Student: The target is desulfoferrodoxin, with this sequence: MAKATFYKCNESGDIIVKLAGGSANPACCGKDMVELKANTTDAATEKHVPVVSVDGDVLTATVGEVEHPMLDEHFINFVYVETESGMLVKQLNPGEAPTASFNLNGEKAVAVYEYCNLHGLWVAEL

The starting minibinder is: GVRIAGARVFTVDRAIFLIVPAPSEPRTDAELRLRRRVDADGRPYLELVATSPERTLRARLPRAR

This is the structural model for those sequences.
């Protein structure tokens, strides 16, 4: 599976993930999609880089070593697990803990991403 | 494209994209999983699985010949 590339549509706020293949670039209304480079936003690394544990088939990601806020205007929008053969994603909501658990079903996780609506994309490579 | 639990998957020129929508509505409770599978003829394909508290939905994504 090719490494995921993440893009933001500035007009809608949607995140688009290129999962596989081709040379096509995504477009949104108006055009200007911005590629998100993980771990490049000037913000607290200890609050954003996911902390990952795997126990048997269960991967748990908590954002981050210092707990990130989960407020209506400032929260972790989703946690995305890249595996050798695919991916899993869960969206999170304000008021929840900044954590997500996934059953890997025998797949091997290689990276865990999270997206903060104010501070962008962050990754822990496994 | 394939639409499951508010998220969308689409293909343009052999590239596969997932849209994770901006939070603007009641949240999506579904987990999305995409994984590479092999059919009975040994040919690879991609399977999208959406799991929510109420149901599990599966779709096979289109691919090149």
């Amino acid at each position: 599976m090719a490494k995921a590339t993440f893009y933001k549509c500035n007009e809608s706020g949607d995140i688009i993930v290129k999962l596989a293949g081709g040379s096509a670039n995504p477009a949104c209304c108006g055009k200007d999609m911005v590629e998100l480079k993980a771990n490049t936003t000037d913000a607290a690394t200890e609050k954003h880089v996911p902390v990952v544990s795997v126990d048997g088939d269960v991967l748990t990601a908590t954002v981050g070593e210092v707990e990130h806020p989960m407020l209506d205007e400032h929260f972790i929008n989703f946690v995305y697990v890249e595996t050798e053969s695919g991916m899993l994603v869960k969206q999170l909501n304000p008021g929840e803990a900044p954590t997500a658990s996934f059953n890997l079903n025998g797949e091997k996780a290689v990276a865990v991403y999270e997206y903060c609506n104010l501070h962008g994309l962050w990754v822990a490579e496994l | 494209g394939v639409r499951i639990a508010g998220a969308r998957v689409f293909t343009v020129d052999r590239a596969i994209f997932l849209i994770v929508p901006a939070p603007s509505e009641p949240r999506t409770d579904a987990e999305l999983r995409l994984r590479r599978r092999v059919d009975a003829d040994g040919r690879p394909y991609l399977e999208l699985v959406a799991t929510s508290p109420e149901r599990t939905l599966r779709a096979r994504l289109p691919r090149a010949r």

Tutor: Every structure and binding outcome here is computed rather than measured.

Student: Would D13H+R35Y in the binder be a gain or a loss for binding?

Tutor: A predicted loss, so the start remains our baseline, the best design so far. Binder D13 only grazes target G22 and A24, and binder R35 grazes target S85, G86, N105 and E107. The variant cannot be placed reliably on the target, so contacts cannot tell us which mutation hurts.

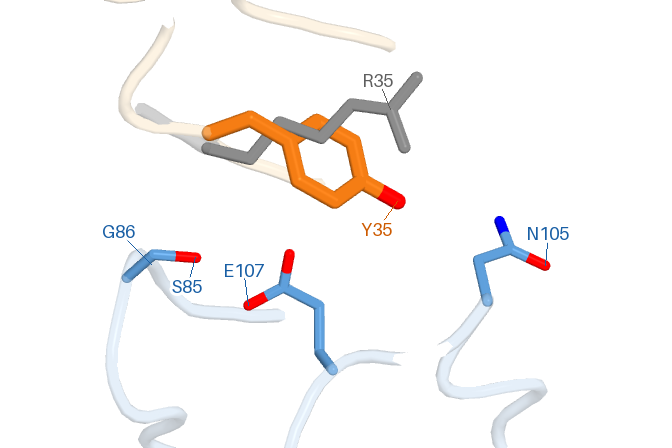
R35Y near target S85, G86, N105 and E107, with the old side chain gray, the new one orange and target residues blue. Throughout, dashed lines are the polar contacts of just the one model drawn; a bond that most other predictions lack is treated as absent in the text.

Student: Does P21N improve on the baseline?

Tutor: Yes, predicted binding improves greatly, making this the new baseline. In binder strand 3, proline only brushes target D14 and Q91. Asparagine pairs its backbone with target I15, packs against I15, N77 and F78, and hydrogen-bonds to N77. Proline lacks a backbone NH, so replacing it probably lets the strand pairing extend.

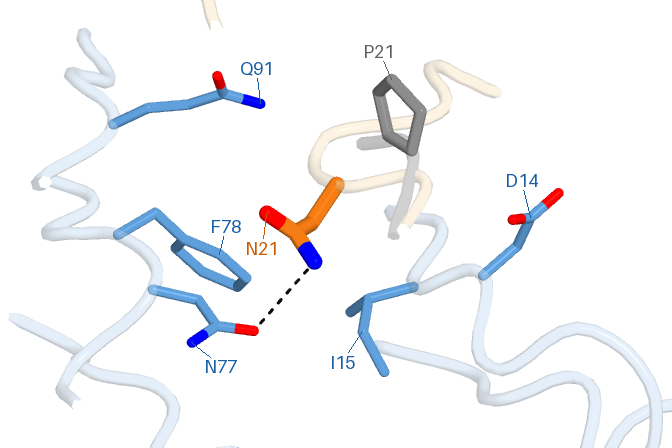
P21N with target D14, I15, N77, F78 and Q91.

Student: How would L32I change engagement with the target?

Tutor: Modelled engagement is about the same, so L32 stays. Either residue in binder strand 4 rests against target V89 and hydrogen-bonds to its backbone, apparently regardless of where the side chain branches.

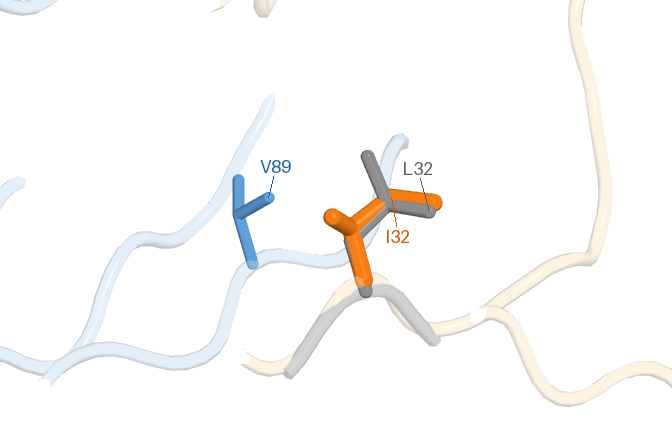
L32I beside target V89.

Student: Is I16A a gain or a loss?

Tutor: A predicted loss, so we keep I16. This strand 3 position retains its backbone hydrogen bonds with target L19 and A20, but stops packing against them. Alanine is probably too short to cover that nonpolar patch.

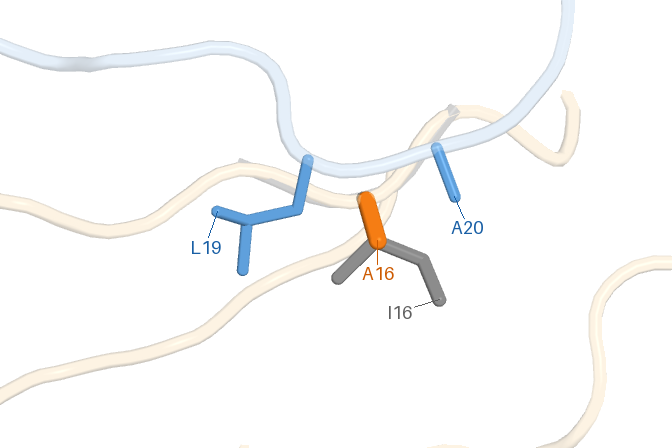
I16A beside target L19 and A20.

Student: Does I16V+P23A bind better than the baseline?

Tutor: No, predicted binding declines, and neither is kept. Valine preserves the backbone pairing and packing on target A20, but loses packing on L19. In the binder's loop, A23 trades proline's contact with target G13 for a backbone hydrogen bond to D14. Losing the L19 packing echoes I16A, though either mutation could be responsible.

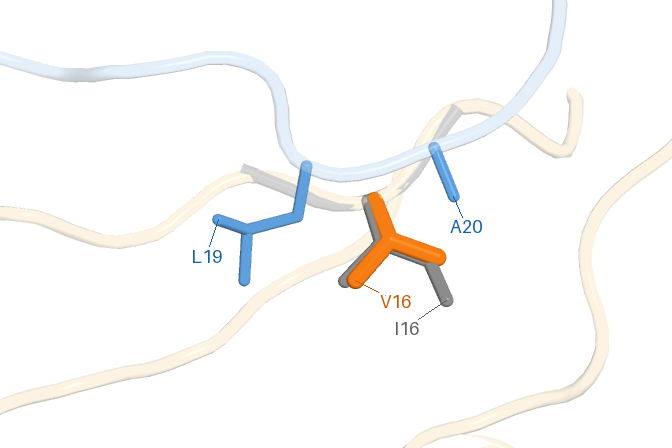
I16V beside target L19 and A20.

Student: What would L34V do to engagement?

Tutor: It strengthens predicted engagement and joins the baseline. In strand 4, valine keeps leucine's packing on target L19 and M87 and its backbone pairing with M87, but no longer touches G86. Next door, binder R35 gains a salt bridge to target E107. A smaller, strand-favoring side chain may help this stretch settle.

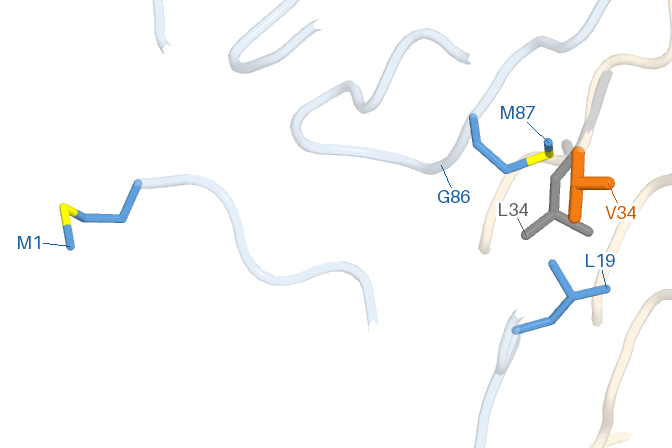
L34V with target L19, G86 and M87.

Student: Would R27P be a gain or a loss?

Tutor: Neither, by prediction, so R27 stays. This loop arginine lies against target F75 and Q91 and hydrogen-bonds to N93 and the backbones of N77 and L92. Proline merely touches N93, suggesting that the polar network adds little net benefit.

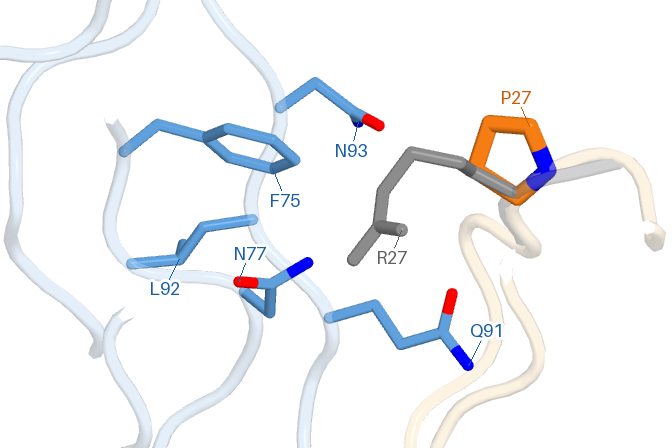
R27P among target F75, N77, Q91, L92 and N93.

Student: Is binding improved with N21V?

Tutor: No, computed binding is on a par, and N21 remains. Valine gives up the contacts with target N77 but keeps the backbone pairing with I15 and packing on I15 and F78. Those shared features probably explain asparagine's advantage over proline.

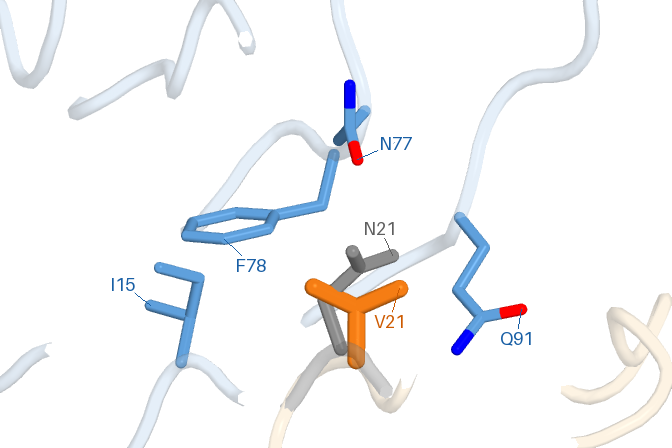
N21V with target I15, N77, F78 and Q91.

Student: How would F17M affect engagement?

Tutor: It weakens modelled engagement, so F17 stays. From strand 3, phenylalanine contacts target Y7, I16, K18 and P26. Methionine misses Y7, and binder F10 also loses target P26. A broad, rigid ring seems to cover this surface better than a flexible chain.

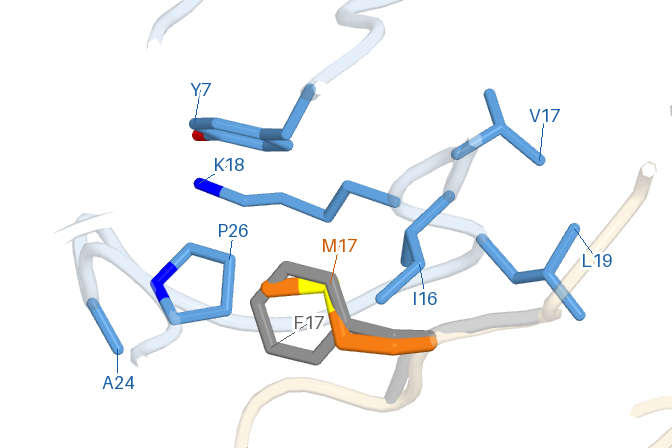
F17M with target Y7, I16, K18 and P26.

Student: Is R35K a gain or a loss?

Tutor: Neither is predicted, and we keep R35. Lysine preserves the salt bridge with target E107 and adds contact with S85. Either positive side chain appears to suit that acidic neighbor.

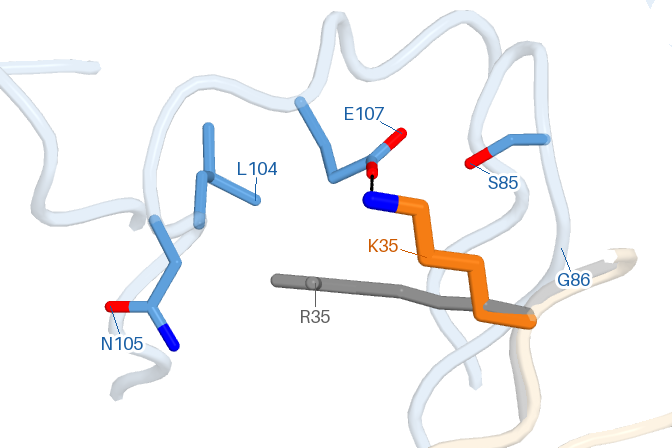
R35K near target S85 and E107.

Student: Does V20S improve on the baseline?

Tutor: No, expected binding declines, so V20 stays. This strand 3 valine nestles against target I15, V17, F78 and Y80. Serine keeps the backbone bonds and adds a hydrogen bond to the I15 backbone, but packs only on F78. The extra polar bond probably cannot repay the lost hydrophobic contact.

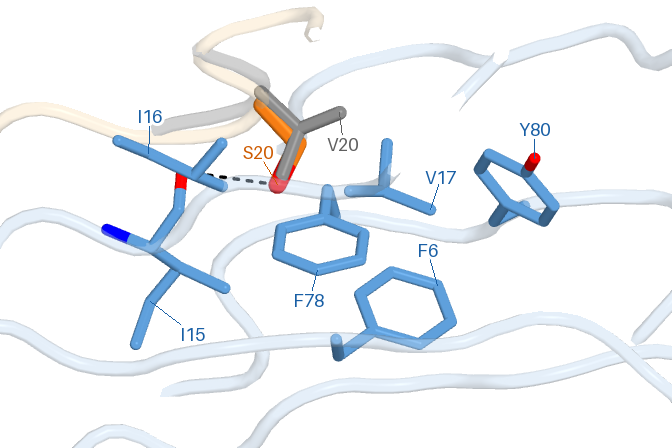
V20S among target I15, V17, F78 and Y80.

Student: How would A7W+A15F change engagement?

Tutor: It strengthens predicted engagement, and both enter the baseline. In binder strand 2, A7 has no lasting target contact, whereas tryptophan reaches target V89 and Q91. In strand 3, A15 touches only target G21, while phenylalanine also covers K18, A24 and P26. Both rings plausibly bury more surface, but this variant cannot divide the credit.

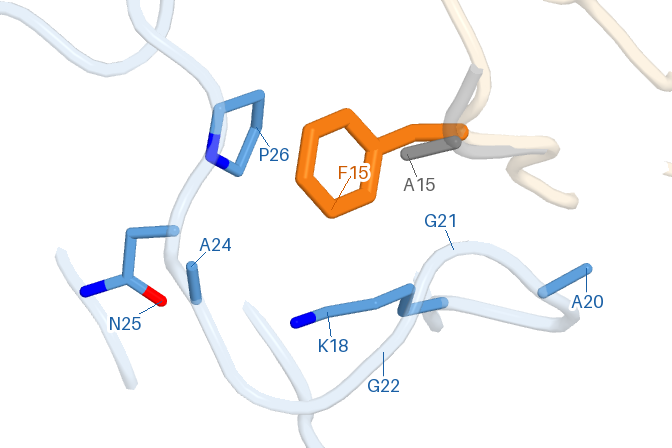
A15F with target K18, G21, A24 and P26.

Student: Would F15A+E31I be a gain or a loss?

Tutor: Neither, in the prediction, so the baseline holds. Alanine gives up the ring's packing and only skims the target around G21 and A24. In strand 4, isoleucine keeps glutamate's contact with target K90 and F102 but loses the K90 salt bridge. Both ring and bridge look dispensable, unless the mutations offset each other.

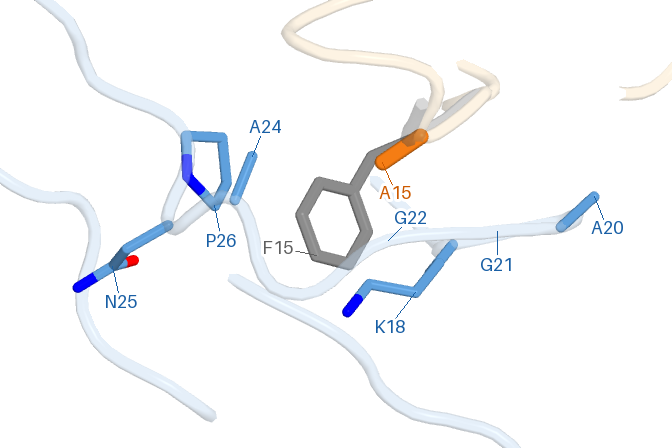
F15A with target K18, G21, A24 and P26.

Student: Does W7S bind better than the baseline?

Tutor: No, predicted binding declines, and W7 is retained. Serine loses the packing on target V89 and Q91 and finds no steady replacement. Since binder F15 is still present, this suggests that tryptophan's large ring supplies much of the gain from A7W+A15F.

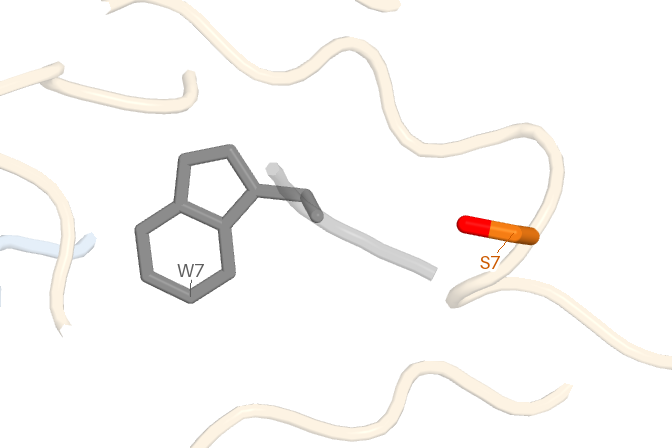
W7S, with the old binder laid onto the new pose and no target residue close enough to be drawn.

Student: What would V20F do to engagement?

Tutor: It weakens computed engagement, so we keep V20. Phenylalanine adds target I16 and V89 but loses F6 and the backbone hydrogen bond to Q91. Meanwhile, binder N21 loses its pairing with target I15 and its packing on F78. The bulky ring may be prying the end of the strand away.

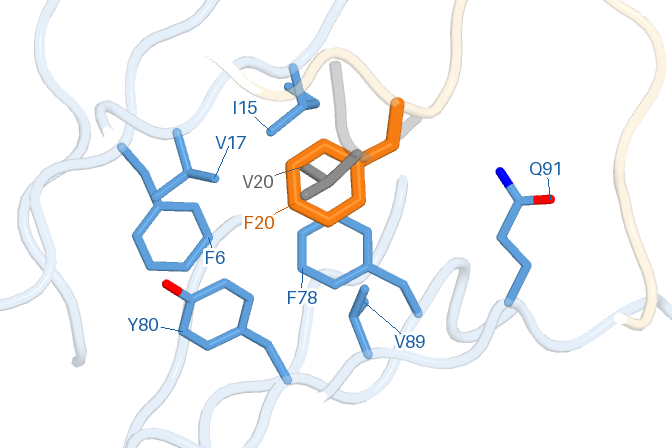
V20F among target F6, I15, F78, V89 and Q91.

Student: Is V9I a gain or a loss?

Tutor: Neither is expected, and V9 stays. This strand 2 valine hardly reaches target L19, and isoleucine makes no consistent contact, so the position seems peripheral.

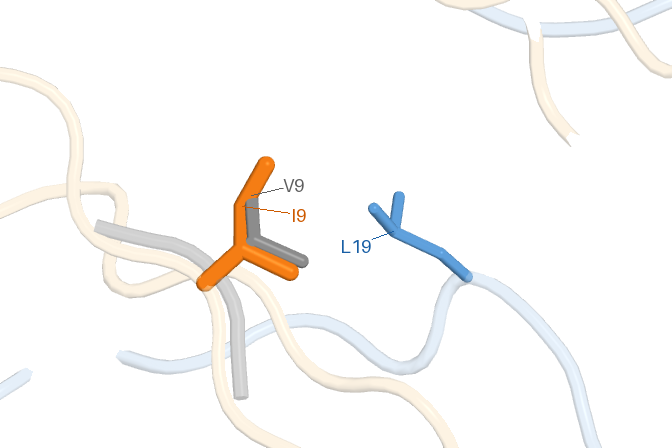
V9I near target L19.

Student: Does I19L improve binding?

Tutor: No, modelled binding is comparable, and I19 remains. Both side chains lean from strand 3 onto target D14, and their similar size and chemistry probably make them interchangeable.

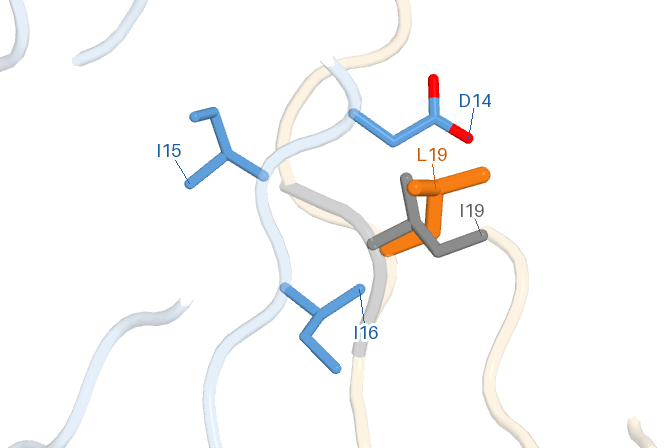
I19L with target D14, I15 and I16.

Student: How would L32F change engagement?

Tutor: Predicted engagement is essentially unchanged, so L32 stays. In this baseline, leucine only pairs its backbone with target V89. Phenylalanine adds packing there without evident benefit, suggesting, as with L32I, that the choice of hydrophobic side chain matters little.

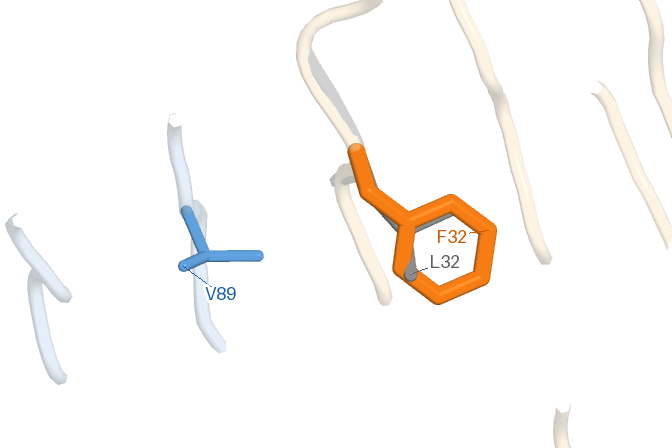
L32F beside target V89.

Student: Would R27W+L46S be a gain or a loss?

Tutor: A large predicted loss, and neither is kept. Tryptophan replaces arginine's network with packing on target Q91 and N93 and a hydrogen bond to the Q91 backbone. In binder strand 5, serine loses leucine's contact with target L19. Binder N21 also loses its hydrogen bond to target N77. Since R27P is tolerated, suspicion falls on L46S, but tryptophan's bulk could hurt too, and neither is tested alone.

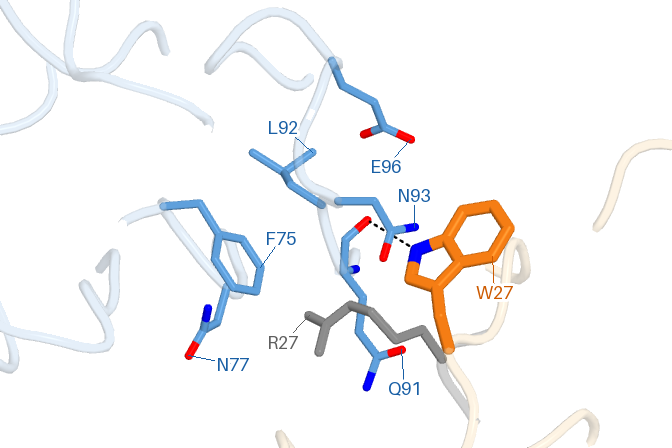
R27W among target F75, N77, Q91, L92 and N93.

Student: Which design comes out best overall?

Tutor: The one carrying A7W+A15F+P21N+L34V, which has a confidently modelled interface and is predicted to bind far better than the start.

Its sequence is: GVRIAGWRVFTVDRFIFLIVNAPSEPRTDAELRVRRRVDADGRPYLELVATSPERTLRARLPRAR

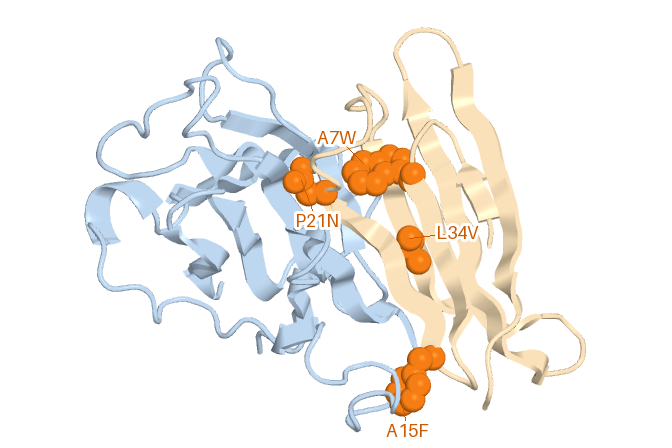
The whole final complex, with the target pale blue, the binder pale orange and side chains that differ from the start as orange spheres.

Student: What does this target want from a binder?

Tutor: The predictions favor backbone pairing of binder strand 3 along target I15 to A20, and of binder strand 4 along target S85 to V89. Binder position 21 does best with a residue that can continue that pairing, such as asparagine or valine.

They also favor nonpolar side chains sized to each site. On the binder, that means isoleucine at 16 against target L19, phenylalanine at 17 reaching target Y7, valine at 20 against target I15 and F78, valine at 34 beside target M87, and tryptophan at 7 over target V89 and Q91. Arginine or lysine at 35 suits target E107, while binder positions 9, 19 and 32 tolerate the hydrophobic swaps tried.

The predictions argue against proline at binder position 21, alanine at 16, serine at 7, methionine at 17, and either a small polar residue or a bulky ring at 20. They also disfavor D13H+R35Y, I16V+P23A and especially R27W+L46S, although the blame within each pair remains uncertain.